Student: The target is the sulfur reduction protein DsrE: MNDKSMLLIISSDPYKESDAAWNALRLAKTARENDVKVKVFLINEGVDTGRKGIKSPENSFDLSEMLKEVKSKGVEVKYCKTCVDRCGVGEGEMIDEIEPGSMPVLSEWIMASDKVVTF

The starting nanobody is: QVQLVESGGALVQPGGSLRLSCAASGFTVSTYIVRWYRQAPGKEREWVAGILGRKGFTSYEDSVKGRFTISRDDARNTVYLQMNSLKPEDTAVYYCAATDRSRREGGKALTYWGQGTQVTVSS

Here is the predicted structure of the unmutated complex.
Amino acid sequence: MNDKSMLLIISSDPYKESDAAWNALRLAKTARENDVKVKVFLINEGVDTGRKGIKSPENSFDLSEMLKEVKSKGVEVKYCKTCVDRCGVGEGEMIDEIEPGSMPVLSEWIMASDKVVTF
Amino acid sequence: QVQLVESGGALVQPGGSLRLSCAASGFTVSTYIVRWYRQAPGKEREWVAGILGRKGFTSYEDSVKGRFTISRDDARNTVYLQMNSLKPEDTAVYYCAATDRSRREGGKALTYWGQGTQVTVSS
């Protein structure tokens, strides 16, 4: 039984030439396949990772579907509610499968995780 | 300076189609997050669809997915909402909104709103 834990913080804008969010979710999936406990926290422009139905013009992947997939495998996912408000994202624009979080939650998750990686 | 003008709202029968336009001036639509919202009488304004990023990534509220298509014409600086298979519950005033994350007022990203265009779906 693997009792290691990993927190992935997604901060980069997923729709501005960066693959960071995509790679973070790929890592989350791989870590779960290796029985690692995984949490994901979306902050800054990274909150756009949680938008409903985002369709890539290149149609190679859908980040919201990837988020739903990792959540179905036991990954806890939260987003910075203040960041969503400040970035002008409506709550109805976020997928229903993830919950708002806070800085106290993020601080607790950081201190409780064995590895913390920012994307 | 920044202005958004919606047009294309009309009375249509169920199953019909409309295309709404949001003509923008004072900014370049590809550099903003542009969204359509709608508000039925006595209800809260609800998000419908959005287009973001220079590449034009699109997103939709679940009840309109597959029926509505948001698109952008950068040459005309205009965002469209193609609405197909319209239902009575789509009846609302439709608003175009544009958000500039590089500008803040009161600590929040600045959002500009149009005045709206009425869509009525009635048999």

With each chain numbered sequentially, rather than by an antibody scheme, how does the binder sit?

Tutor: The structures and outcomes here all come from computation, not from an assay. In CDR2, binder Leu52 and Phe57 rest against target Tyr15 and nearby loop residues. Binder Arg35 in CDR1 and framework Trp47 meet target Glu93. CDR3 lies along target Arg86 and Cys87, and its Arg101 forms a salt bridge with target Asp48. This design is our first reference.

Student: What happens with L52M+K55H+R104W, which alters CDR2 and CDR3?

Tutor: This mutant is predicted to impair binding. In the reference, binder Leu52 lies against target Tyr15 and Arg51, binder Lys55 pairs with target Glu58, and binder Arg104 hydrogen-bonds to the backbone of target Arg86. The mutant cannot be placed reliably, so its contacts are unknown, and no single substitution can take the blame.

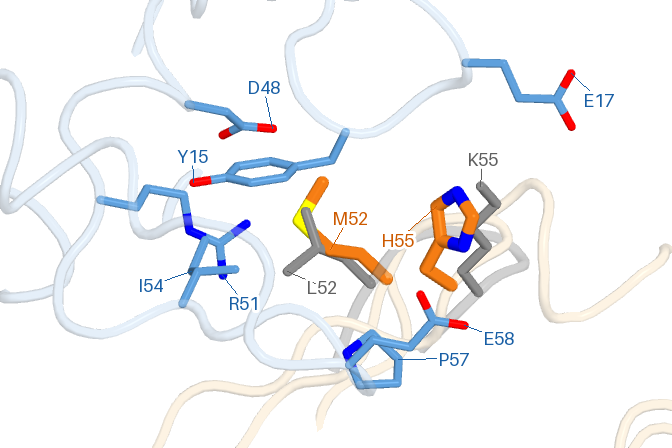
L52M+K55H is shown with old side chains in gray, new ones in orange and target residues, including Tyr15, Arg51, Pro57 and Glu58, in blue. Dashes in these pictures mark polar contacts in a single prediction; some don't hold up in repeat predictions, and the text doesn't count them.

Student: What about R35Y in CDR1?

Tutor: The modelled interaction gets weaker. Binder Arg35 makes a salt bridge with target Glu93 and a hydrogen bond to the Gly88 backbone, despite sitting near the target's positive Arg51. Losing that charge pair may be costly in this background, but there is no dependable pose to show what tyrosine does instead.

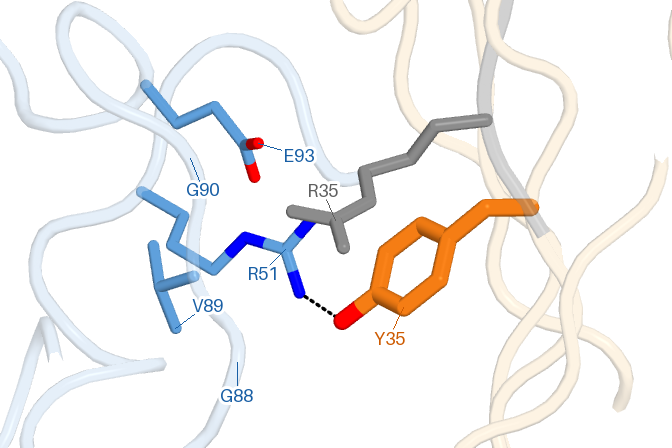
R35Y is shown beside target Arg51, Gly88 and Glu93.

Student: How does F57L in CDR2 fare?

Tutor: It comes out behind in the prediction. Binder Phe57 nestles among target Tyr15, Ile54, Ser56 and Pro57. Leucine is hydrophobic too, but probably covers less of that patch than a broad ring does. The mutant's placement is too uncertain to confirm this.

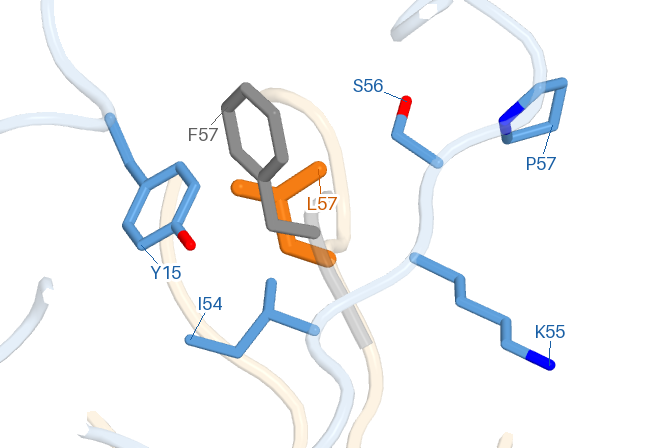
F57L is shown with target Tyr15, Ile54, Ser56 and Pro57.

Student: And R104K in CDR3?

Tutor: Predicted binding is essentially unchanged, so the reference keeps arginine. Lysine gives up the hydrogen bond to the backbone of target Arg86 and leans against that residue instead, while binder Lys108 loses its contact there. Either long, positive side chain seems acceptable, despite the like charge nearby.

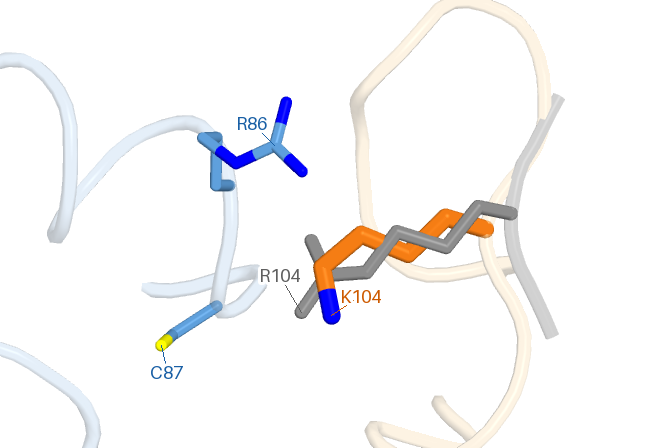
R104K is shown beside target Arg86 and Cys87.

Student: What does F57N do?

Tutor: It is expected to reduce affinity. No trustworthy pose emerges, but small, polar asparagine is plausibly a poor replacement for a ring that spans target Tyr15 and Pro57.

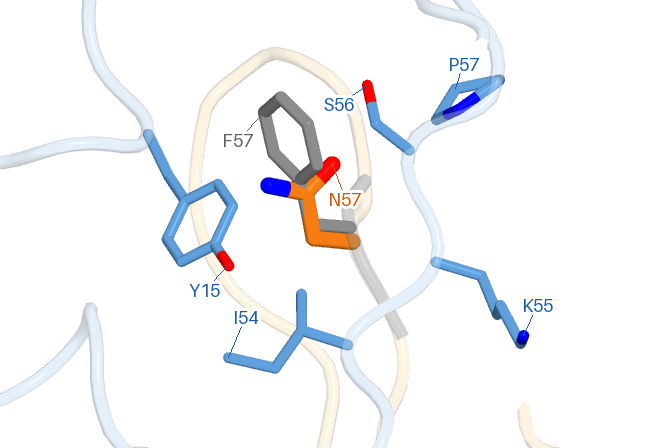
F57N is shown with target Tyr15, Ile54, Ser56 and Pro57.

Student: How about L52Y in CDR2?

Tutor: Binding is predicted to weaken, and the starting design remains the reference. Binder Leu52 fits against target Tyr15 and Arg51, where a larger, rigid tyrosine may lack room. That is only an inference, because the mutant's position on the target is unresolved.

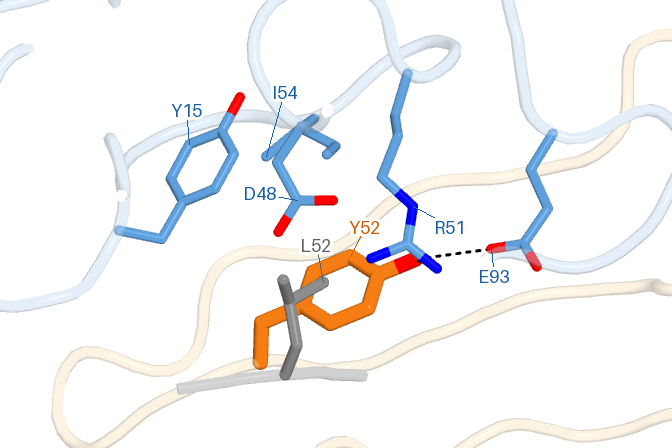
L52Y is shown among target Tyr15, Asp48, Arg51 and Ile54.

Student: What comes of T58E, also in CDR2?

Tutor: The modelled interaction gets stronger, and this mutant becomes the reference. Binder Glu58 keeps threonine's backbone-to-backbone hydrogen bond with target Lys55 and adds packing against that lysine. Next door, binder Ser59 trades contact with target Ile54 for a hydrogen bond to the backbone of target Lys52. A longer, acidic side chain plausibly suits this lysine-bearing loop, although no salt bridge appears.

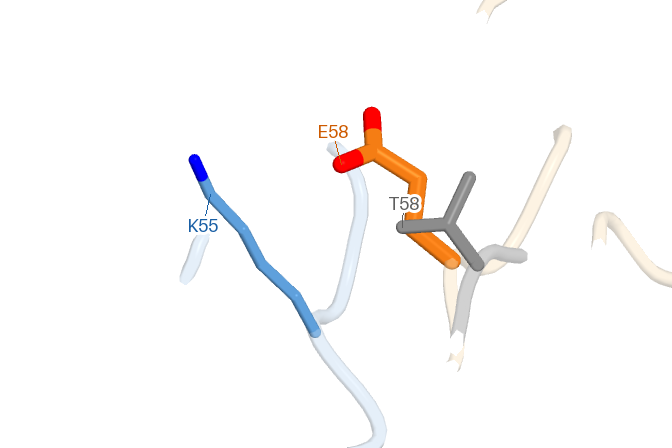
T58E is shown beside target Lys55.

Student: What is the effect of V34M in CDR1?

Tutor: It comes out about level in the prediction. Neither valine nor methionine holds a steady contact with the target, and the reference keeps Val34.

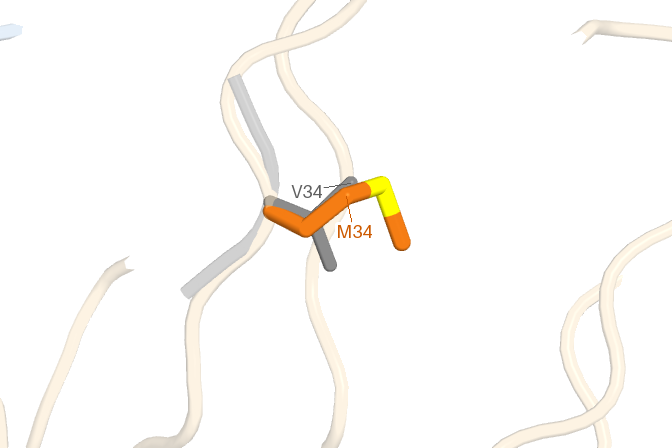
V34M is shown, with no target residue near enough to draw.

Student: And Y32L in the same loop?

Tutor: This substitution is predicted to improve binding, so it joins T58E in the reference. Neither side chain touches the target consistently, and the differences appear elsewhere. Binder Arg35 now packs against target Glu93, binder Tyr37 hydrogen-bonds to that same glutamate, and binder Lys108 gains a salt bridge with target Asp85. Binder Arg104 also no longer sits close to the like charge of target Arg86. Leucine may let the loops settle differently, but the contacts do not show how.

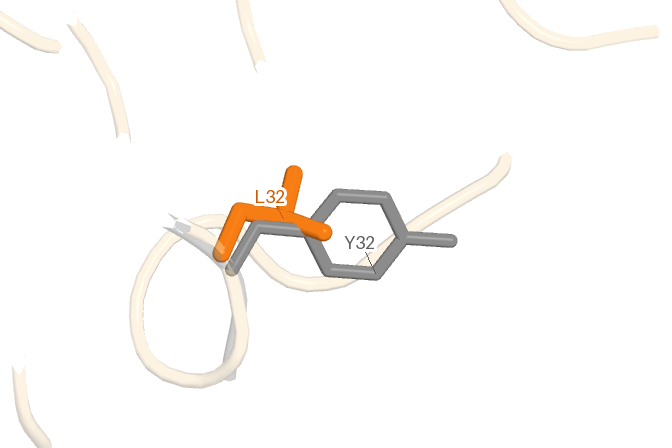
Y32L is shown, with no target residue within drawing range.

Student: What does A109P in CDR3 do?

Tutor: It falls far behind in the prediction. Binder Ala109 makes a backbone-to-backbone hydrogen bond with target Arg86 and touches Cys87. Proline lies against target Arg86, Cys87 and Gly88, but that bond disappears, as do the links from binder Tyr37 to target Glu93 and from binder Lys108 to target Asp85. Proline has no backbone NH to donate, and its extra packing apparently cannot compensate.

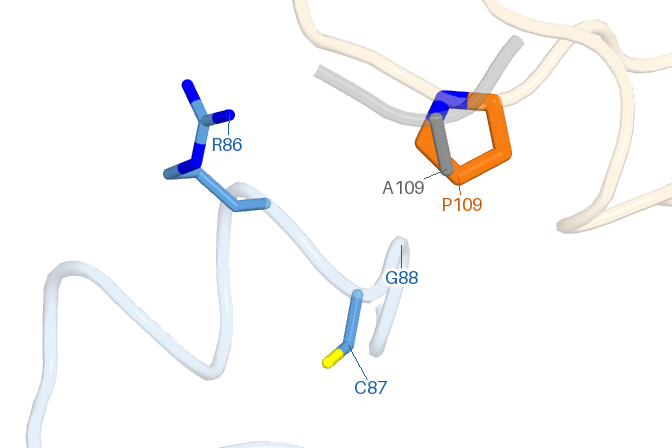
A109P is shown with target Arg86, Cys87 and Gly88.

Student: How does F57L behave in the current reference?

Tutor: It is expected to reduce affinity sharply. Leucine retains contact with target Tyr15 but misses Ile54, Ser56 and Pro57, all of which phenylalanine reaches. Other contacts go too, including binder Leu52 with target Tyr15 and binder Trp47 with target Lys52. The ring seems both to cover its own patch and to help seat its neighbours.

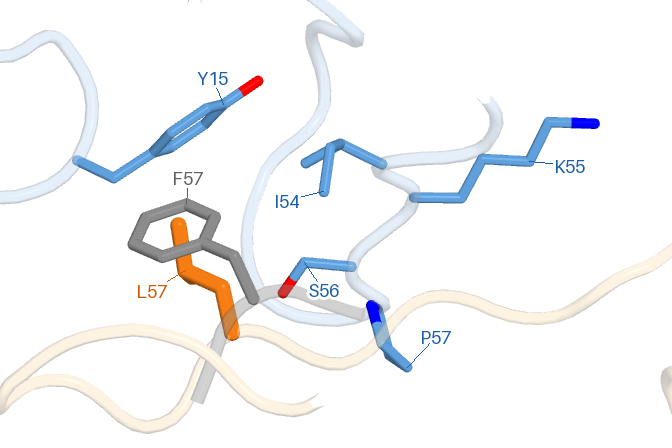
F57L is shown against target Tyr15 and the loop from Ile54 to Pro57.

Student: What about V34M+R35Y+S59T, across CDR1 and CDR2?

Tutor: The combination comes out ahead in the prediction, and all three substitutions enter the reference. Binder Tyr35 gives up arginine's salt bridge but hydrogen-bonds to target Arg51 and Glu93, while keeping the packing on Glu93 and the bond to the Gly88 backbone. Binder Thr59, like serine, bonds to the backbone of target Lys52, and binder Met34 has no lasting target contact.

Elsewhere, binder Tyr60 gains a backbone hydrogen bond with target Gly53, and binder Asp62 pairs with target Lys52. The bond from binder Tyr37 to target Glu93 is lost, along with some packing on target Ile54. Neutral tyrosine may suit a spot between opposite charges, yet R35Y alone weakens the modelled interaction in the starting design. Its effect seems to depend on context, and the credit cannot be divided among the three.

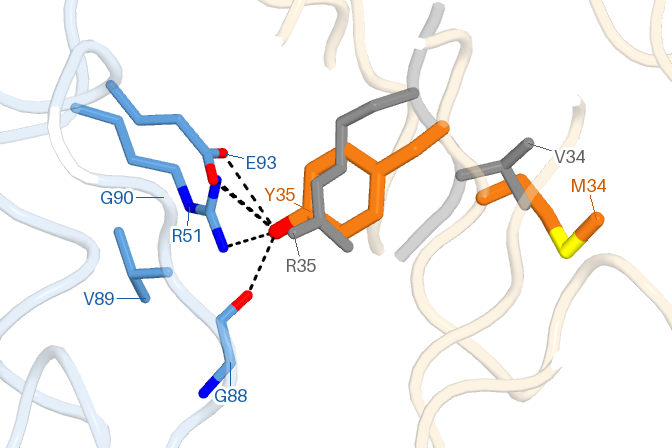
V34M+R35Y is shown with target Arg51, Gly88 and Glu93.

Student: How does K108W in CDR3 fare?

Tutor: It is predicted to impair binding. Tryptophan still lies against target Asp85 and Arg86, but cannot form lysine's salt bridge with Asp85. The bond from binder Tyr60 to target Gly53 also goes. New contacts elsewhere with target Ile54 and Arg86 apparently fall short of compensating, which suggests that charge is more useful than bulk here.

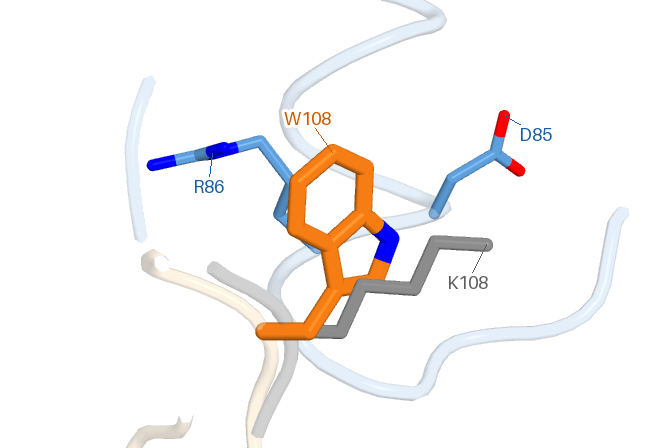
K108W is shown beside target Asp85 and Arg86.

Student: And K55W in the binder's CDR2?

Tutor: The modelled interaction gets much weaker. In the reference, binder Lys55 only grazes target Pro57, whereas tryptophan presses against target Tyr15, Lys16 and Glu17. Meanwhile, binder Glu58 stops packing against the target's own Lys55. A bulky ring might disturb how CDR2 sits, but the contacts do not explain so large a drop.

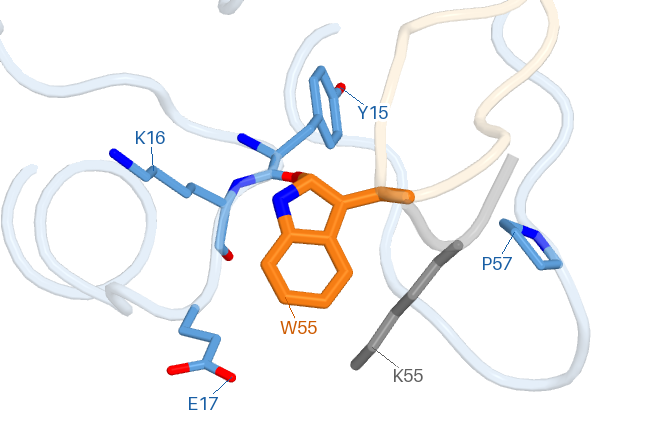
K55W is shown with target Tyr15, Lys16, Glu17 and Pro57.

Student: What happens with R104L?

Tutor: A large loss of affinity is expected, so Arg104 stays. Leucine removes a positive charge near target Arg86, which might seem helpful, but it scarcely reaches that residue, and binder Gly107 loses its backbone hydrogen bond to it. Since lysine is tolerated in the starting design, a long, charged side chain may help hold this part of CDR3 in place.

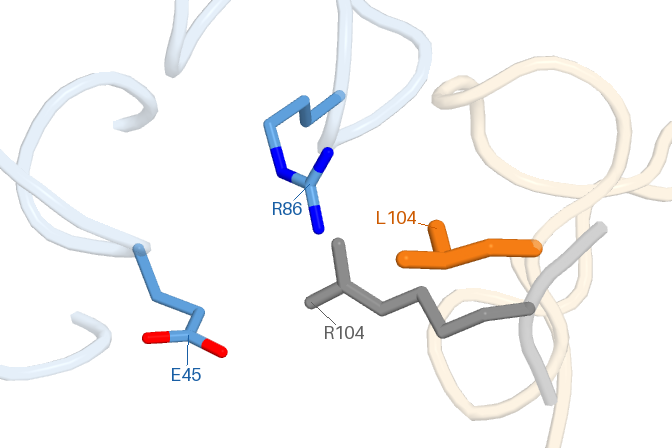
R104L is shown with target Glu45 and Arg86.

Student: Which design is best overall?

Tutor: The one carrying Y32L+V34M+R35Y+T58E+S59T comes out far ahead of the start in the prediction, with a confidently modelled interface. Its sequence is: QVQLVESGGALVQPGGSLRLSCAASGFTVSTLIMYWYRQAPGKEREWVAGILGRKGFETYEDSVKGRFTISRDDARNTVYLQMNSLKPEDTAVYYCAATDRSRREGGKALTYWGQGTQVTVSS

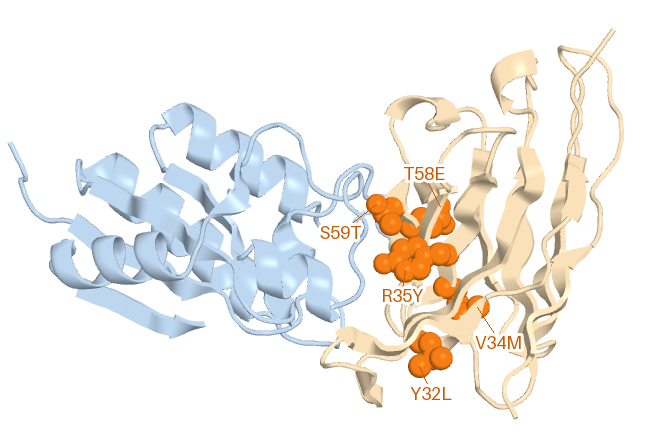
The final complex is shown with the target in pale blue, the binder in pale orange and the side chains that differ from the start as orange spheres.

Student: So what does this target want from a binder?

Tutor: Around target Tyr15, the predictions favor an aromatic Phe57 and a compact, hydrophobic Leu52 on the binder. Along the target loop from Lys52 to Lys55, they favor hydrogen bonds to the backbone from binder Glu58, Thr59 and Tyr60, with acidic Asp62 facing target Lys52. Target Glu93 is met by binder Trp47 and a hydrogen-bonding residue at position 35, where tyrosine comes out ahead only alongside the other retained substitutions. Leucine is preferred to tyrosine at binder position 32, even without direct contact.

In CDR3, the favored design pairs positive Arg101 with target Asp13 and Asp48, and positive Lys108 with target Asp85. It keeps a long, basic residue at 104 and leaves the backbones of Gly107 and Ala109 free to bond with target Arg86.

On the binder, the predictions argue against proline at 109, leucine at 104, leucine or asparagine at 57, tyrosine at 52, and tryptophan at 55 or 108. Several of these add or preserve packing, so judge a substitution also by the hydrogen bonds, salt bridges and neighbouring contacts it costs.